# Nanobody design against an Alphaproteobacteria glycosyltransferase

The target is a glycosyltransferase from Alphaproteobacteria: MRPQQHVVVMARRPEWGRVKTRLAADLGDNAALALYRRLLCSTLRCLARDERWITVIAATPPDAARGREPWTRGLPAIAQVGGGLGERMQAAFDAMPPGPVVMVGSDIPDLRSRHVARAFRALKHHDAVFGPALDGGYWLIGVSEKLRQRPLFSEVCWSTADALNDTLQGLPPWAKVAMVDRLGDIDTSDDLERWRRRASSRR

The starting nanobody, numbered sequentially along its chain, is: EVQLVESGGGQVETGGSLRLSCQASGSTFLIEQMAWFRQRPGKEREFVATIFIEIDIITYGSSVKGRFTISRDNAKSTVYLQMNSLKPEDTAVYYCYANDEDSGSWGQGTQVTVSS

Folding the sequences together gives this model.
């Protein structure tokens, strides 16, 4: 049996006052929630349509993983478990069936299935692939089945500009690494304005 | 295949500087990443710095960030590691690494010794 490709979308249940709180400070909680829902829905629909992989939601809070909530669109869901982001990401990788796994965030407006496809192509020849973000983190990490067998995130300082550096530093020296597209998430009103200018240019 | 030759190692005083070079030869146009690793006495090989060629991303290990700078010269297929403010803890064999789609290649290593 050929190993199946899985995409994990790390997502928070869309709830008023619980998502995009920095953006909400500028635009209000209603606008922030509406934007988050739009980005999440676009990401899930885009990835779920593609038959090259199975799309799975890693949901928080844990009760959101029951698979009955409308925003999950009937997709398989697992709970994010563990305290820190590294533990939650590792648990999500560990929960996937054999094969390569790509993990993405839920707030990347320019994300398309081609970006994930490129990541899986890179994993045919590399042990890890990263989509670098604008802020020193990453919007995508993909790992081969072989690399998934080990802890990946024990020394990462999350919520800093060092997240990509720290993750790379923790990989074994034998791991071949690829970089794919640089994309940004939307967390502040400046991010939103920047994205709107790019979207207008692509029309 | 890619072959890597390091140079520039040696002995230097605490606070001093050294510049390492790594020249790549062979199928160098396929190289996606060049990096420096080091192995300190009694320790495992550890990451120092990397540059990803096409996307132009440079990252550093936490113990060297701010003191070391990786750069490259595309015309000569060469990557450099400028090491400033050297400490005795930087004493190690420094290895150049390069990867392409098919394989990764290591240099033979060059010794750096920082004396107090």
């Amino acid at each position: 049996m050929r190993p199946q490709q899985h995409v994990v979308v790390m997502a928070r249940r869309p709830e008023w006052g619980r998502v995009k709180t920095r953006l909400a400070a500028d635009l209000g909680d209603n606008a922030a929630l509406a934007l988050y829902r739009r980005l999440l829905c676009s990401t899930l629909r885009c990835l779920a349509r593609d038959e090259r992989w199975i799309t799975v939601i890693a949901a928080t809070p844990p009760d959101a993983a029951r698979g009955r909530e409308p925003w999950t669109r009937g997709l398989p869901a697992i709970a994010q478990v563990g305290g820190g982001l590294g533990e939650r990401m590792q648990a999500a990788f560990d929960a996937m069936p054999p094969g390569p796994v790509v993990m993405v965030g839920s707030d990347i407006p320019d994300l398309r299935s081609r970006h994930v496809a490129r990541a899986f192509r890179a994993l045919k020849h590399h042990d890890a692939v990263f989509g670098p973000a604008l802020d020193g983190g990453y919007w995508l990490i993909g790992v081969s089945e072989k690399l998934r067998q080990r802890p990946l995130f024990s020394e990462v300082c999350w919520s800093t500009a060092d997240a990509l550096n720290d993750t790379l530093q923790g990989l074994p020296p034998w791991a071949k690494v690829a970089m794919v597209d640089r994309l940004g998430d939307i967390d502040t009103s400046d991010d939103l304005e920047r994205w709107r200018r790019r979207a207008s240019s692509r029309r | 295949e890619v072959q890597l030759v390091e140079s520039g190692g040696g002995q230097v005083e605490t606070g001093g500087s050294l510049r390492l070079s790594c020249q790549a030869s062979g199928s160098t146009f396929l190289i996606e990443q060049m990096a420096w690793f080091r192995q300190r006495p009694g320790k495992e090989r550890e990451f120092v710095a990397t540059i990803f060629i096409e996307i132009d991303i440079i990252t550093y290990g936490s113990s060297v960030k701010g003191r070391f700078t990786i750069s490259r010269d595309n015309a000569k297929s060469t990557v450099y590691l400028q090491m400033n403010s050297l400490k005795p803890e930087d004493t190690a064999v420094y290895y150049c690494y390069a990867n392409d789609e098919d394989s990764g290649s290591w240099g033979q290593g060059t010794q750096v010794t920082v004396s107090s």

All structures and binding effects here are computed, not measured.

## Design 1: Glu32Ile

With Glu32Ile in place, predicted binding falls. The binder's Glu32, in CDR1, hydrogen-bonds to the target's His126, which isoleucine's hydrocarbon side chain cannot do. The variant has no reliable docked position, so blaming that lost bond is an inference.

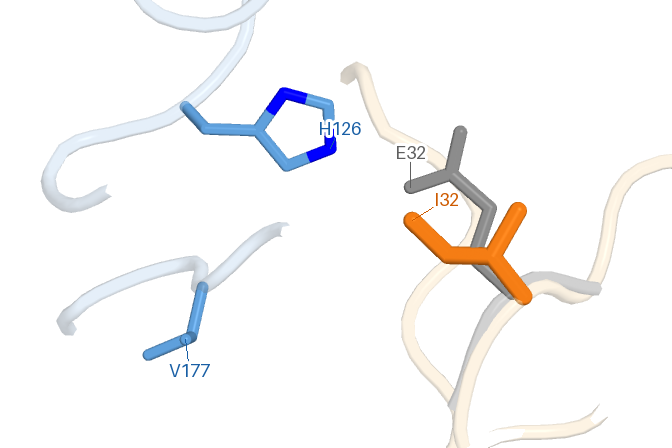
Glu32Ile overlaid on the parent pose near His126 and Val177, with the old side chain gray, the new one orange and target residues blue. These views use one predicted model apiece and draw its polar contacts as dashes; the discussion ignores those that don't recur across predictions.

## Design 2: Ile55Tyr and Asp100Val

In our computational screen, Ile55Tyr with Asp100Val is predicted to weaken binding. In the parent sequence, CDR2's Ile55 rests against target Pro132 and Met179 and makes a backbone hydrogen bond to Arg182. CDR3's Asp100 makes another to target Lys176. The new complex is too uncertain to show which change is responsible.

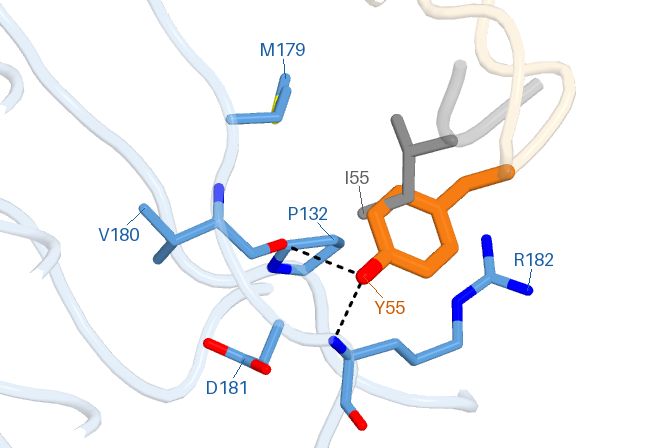
Ile55Tyr beside target Pro132, Met179 and Arg182.

## Design 3: Glu32Asp and Glu101Asp

The Glu32Asp/Glu101Asp variant should bind less tightly than the parent sequence. Glu32 hydrogen-bonds to target His126, and CDR3's Glu101 to target His125. Aspartate keeps the charge but is one carbon shorter, so it may fall short of either histidine. No dependable pose emerges to check this.

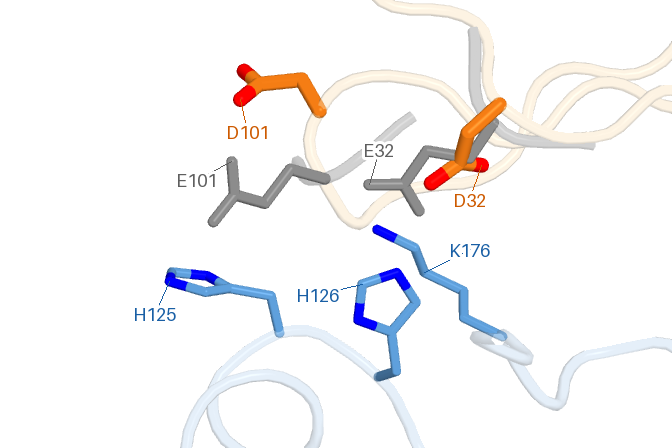
Glu32Asp and Glu101Asp overlaid on the parent pose near target His125, His126 and Lys176.

## Design 4: Ile55Trp and Thr59Pro

For Ile55Trp with Thr59Pro, the model predicts improved binding. Tryptophan keeps isoleucine's contacts with target Pro132 and Met179 and extends to Val180 and Asp181, though the backbone bond to Arg182 goes. Nearby, the binder's Asp56 gains a salt bridge to Arg182, and its Ile57 reaches Met179.

Pro59, also in CDR2, sits against the target's helical Asn165 and Leu168, as threonine did. Broader burial by the tryptophan is a plausible explanation, but proline could contribute by stiffening the backbone. Both changes enter the parent sequence.

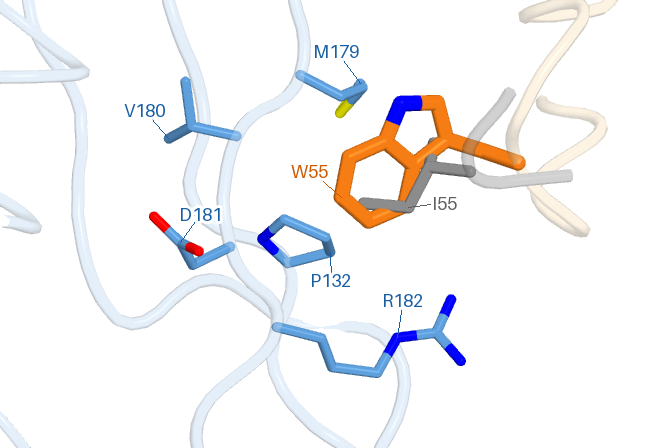
Ile55Trp with target Pro132 and Met179 through Arg182.

## Design 5: Pro59Asn and Asn99Trp

The binder with Pro59Asn and Asn99Trp is a much weaker predicted hit than the parent sequence. Pro59 lies against target Asn165 and Leu168, while CDR3's Asn99 only grazes target Lys176 and Val177. The variant cannot be placed with confidence. Asparagine may suit the leucine poorly, or tryptophan may be too bulky at 99.

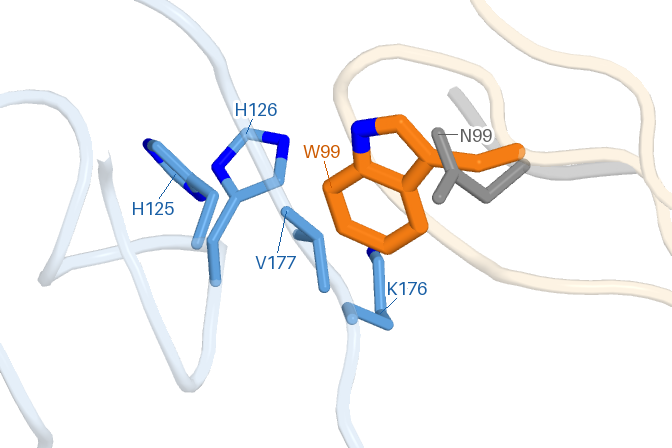
Asn99Trp overlaid on the parent pose near target Lys176 and Val177.

## Design 6: Trp55Leu and Asp56Gly

The binder is altered by Trp55Leu and Asp56Gly, and its predicted grip stays about the same. Leucine holds on to target Met179 and Val180 but gives up Pro132 and Asp181, while glycine loses the salt bridge to Arg182. The contacts do not explain why these losses cost so little. The parent sequence keeps Trp55 and Asp56.

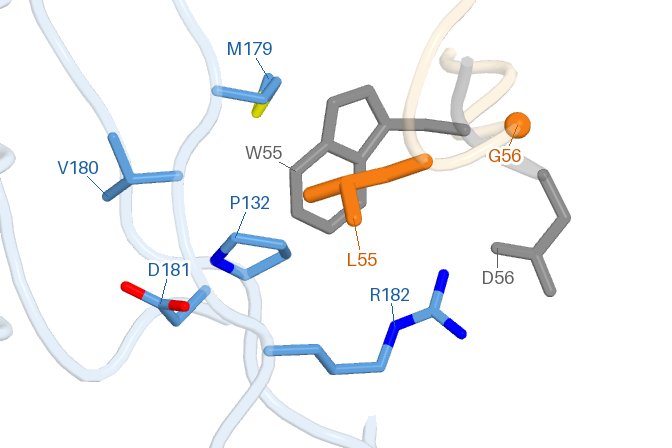
Trp55Leu and Asp56Gly near target Pro132, Met179, Val180 and Arg182.

## Design 7: Glu32Asp and Asp102Gly

With Glu32Asp and Asp102Gly in place, predicted binding falls sharply, and no trustworthy pose remains. Shortening Glu32 again puts its bond to target His126 at risk. Asp102 only brushes target Lys176, but glycine there removes a charge and could loosen CDR3. Either change could be the cause.

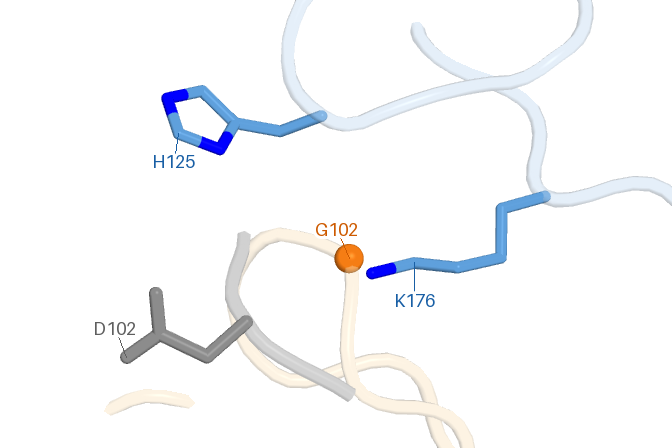
Asp102Gly overlaid on the parent pose near target His125 and Lys176.

## Design 8: Gln33Arg

Gln33Arg is predicted to strengthen binding in our screen. CDR1's Gln33 hardly reaches target Val177, whereas the longer arginine lies against it and hydrogen-bonds to the backbone of target Ala175. These gains apparently outweigh the loss of the backbone bond between the binder's Asp100 and target Lys176. Arg33 is carried forward.

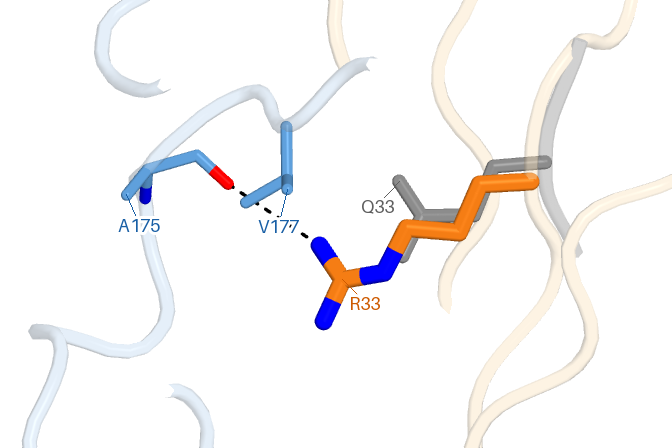
Gln33Arg with target Ala175 and Val177.

## Design 9: Trp55Gly

The Trp55Gly variant should bind far less tightly than the parent sequence. Glycine has no side chain to cover target Pro132, Met179, Val180 and Asp181, and the model no longer settles on a binding position. Tryptophan's packing appears to be an important anchor.

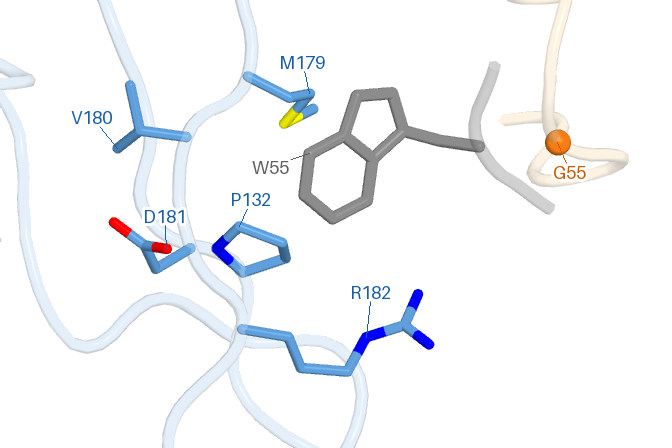
Trp55Gly with target Pro132, Met179, Val180 and Asp181.

## Design 10: Phe52His

For Phe52His, the model predicts severely impaired binding. CDR2's Phe52 sits on a hydrophobic patch formed by target Leu168, Val177 and Met179. Histidine is also aromatic, but smaller and more polar, and burying its nitrogens without partners is probably costly. The variant's own pose is uncertain.

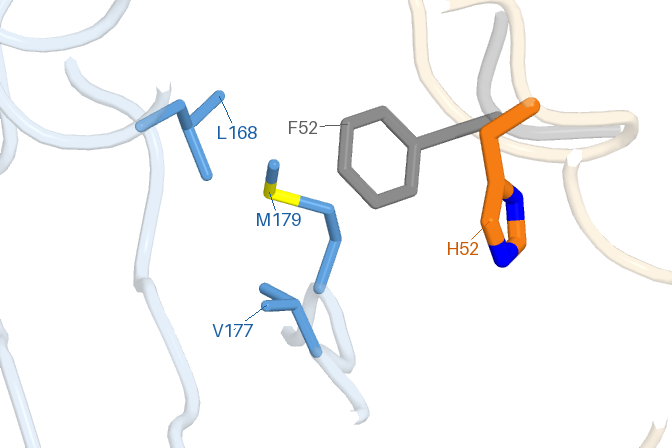
Phe52His with target Leu168, Val177 and Met179.

## Design 11: Tyr97Gln

The binder with Tyr97Gln is a weaker predicted hit than the parent sequence. CDR3's Tyr97 skims the target loop from Pro173 to Lys176, and glutamine gains a hydrogen bond to Pro173's backbone. However, the binder's Arg33 loses target Ala175 and Val177, and its Phe52 loses Leu168. Tyrosine may therefore help by positioning other binder residues.

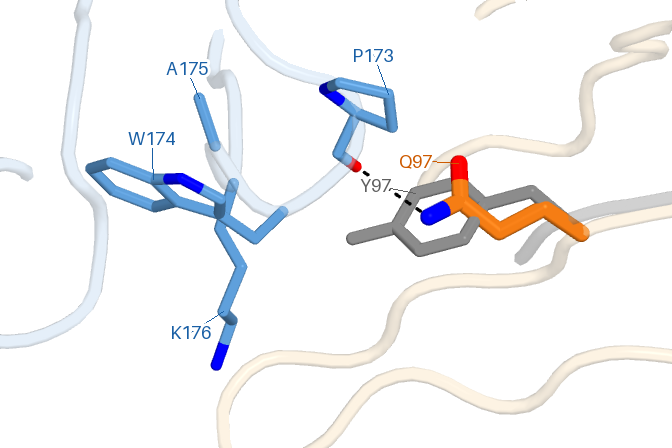
Tyr97Gln beside the target loop from Pro173 to Lys176.

## Design 12: Trp55Leu

The binder is altered by Trp55Leu alone, and its predicted grip loosens greatly. Of tryptophan's target partners, leucine keeps only Met179. Elsewhere, the binder's Arg33 loses its bond to Ala175, Phe52 loses Leu168, and Ile57 loses Met179.

Leucine was tolerated in design 6, but that binder had Gly56 and Gln33. Its effect seems to depend on the surrounding sequence, though we cannot tell which difference matters.

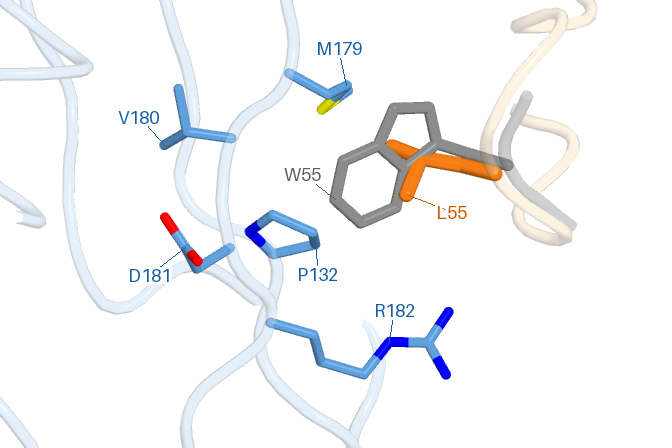
Trp55Leu with target Pro132, Met179, Val180 and Asp181.

## Design 13: Thr50Ile and Phe52Ile

With Thr50Ile and Phe52Ile in place, predicted binding drops steeply, leaving no credible pose. CDR2's Thr50 makes only glancing contact with target Leu168, while Phe52 spans Leu168, Val177 and Met179. Isoleucine is hydrophobic but may not fill the space of a flat ring. Crowding at 50 is also possible.

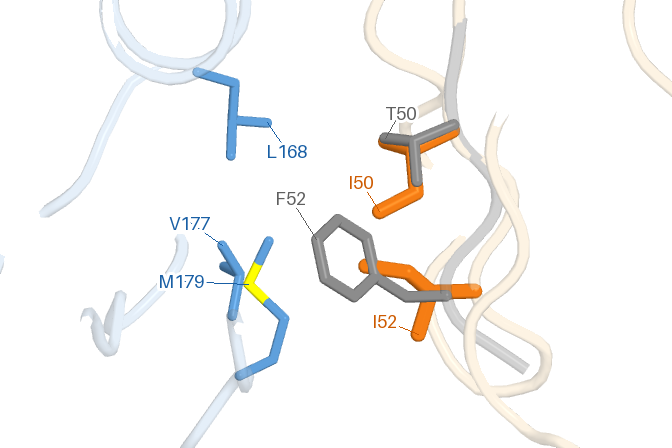
Thr50Ile and Phe52Ile overlaid on the parent pose near target Leu168, Val177 and Met179.

## Design 14: Asn99Gln and Ser103Tyr

Our screen predicts that Asn99Gln with Ser103Tyr strengthens binding. Gln99 keeps asparagine's packing against target Lys176 and adds a hydrogen bond to Val177's backbone, probably thanks to its extra length. CDR3's Tyr103, like serine, is barely in contact with Lys176. The binder's Glu32 also gains packing against target His126, while Arg33 loses its bond to Ala175. Both changes join the parent sequence.

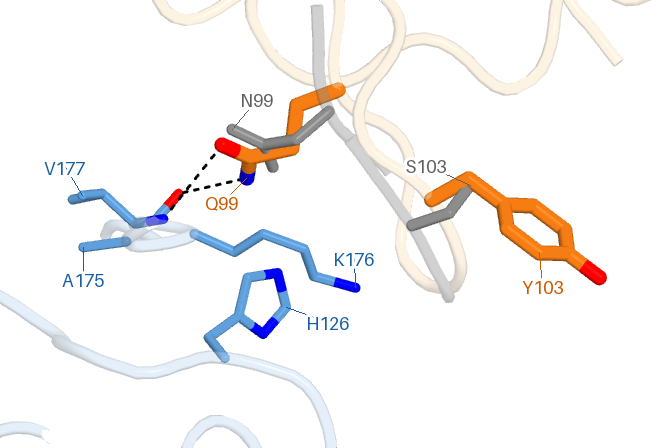
Asn99Gln and Ser103Tyr near target His126, Ala175, Lys176 and Val177.

## Design 15: Trp55Met and Ile57Phe

The Trp55Met/Ile57Phe variant should bind much less tightly than the parent sequence. Methionine retains only target Met179, and CDR2's Phe57 keeps Met179 while trading Pro132 for Leu164. Neither position now covers Pro132, and position 55 also lets go of Val180 and Asp181. That lost coverage may explain the drop, although the two changes cannot be separated.

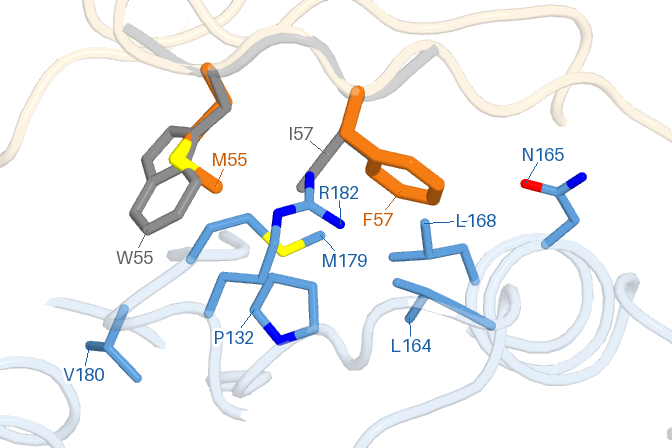
Trp55Met and Ile57Phe near target Pro132, Leu164, Met179 and Val180.

## Design 16: Tyr103Ser

For Tyr103Ser, the model predicts essentially unaltered binding. Either residue only grazes target Lys176. Since this reversal leaves Gln99 in place, it points to Asn99Gln as the source of the gain in design 14. The parent sequence keeps Tyr103.

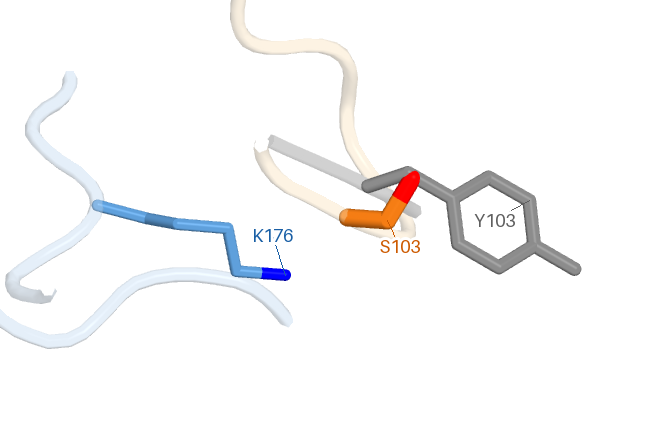
Tyr103Ser beside target Lys176.

## The resulting binder

The best overall is design 14, carrying Gln33Arg, Ile55Trp, Thr59Pro, Asn99Gln and Ser103Tyr. It has a confidently modelled interface and is predicted to bind far better than the starting nanobody.

Its sequence is: EVQLVESGGGQVETGGSLRLSCQASGSTFLIERMAWFRQRPGKEREFVATIFIEWDIIPYGSSVKGRFTISRDNAKSTVYLQMNSLKPEDTAVYYCYAQDEDYGSWGQGTQVTVSS

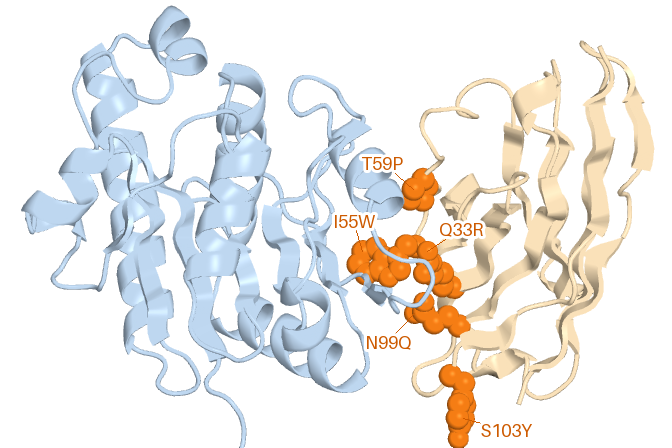
The final complex, with the target pale blue, the binder pale orange and the changed side chains as orange spheres.

## What this target wants

The predictions favor broad hydrophobic coverage of the target's Pro132, Val177 and Met179 by CDR2, with phenylalanine at binder position 52, tryptophan at 55 and isoleucine at 57. Beside these, the binder's Pro59 and framework Phe47 meet the helix around target Leu168, and framework Phe37 and Trp106 rest on target Pro173.

Around that core, they favor side chains with reach. The binder's Arg33 extends to target Val177, Gln99 bonds to its backbone, and Glu32 and Glu101 meet His126 and His125 respectively. Salt bridges join binder Asp56 to target Arg182 and binder Lys65 to target Asp162, though the first may be dispensable and the second is untested. Binder position 103 accepts serine or tyrosine.

The predictions argue against replacing Phe52, shrinking Trp55 on its own, or making Glu32 shorter or nonpolar, although the shortening appears only in paired changes. They also favor keeping Tyr97, where a new hydrogen bond does not make up for contacts lost elsewhere.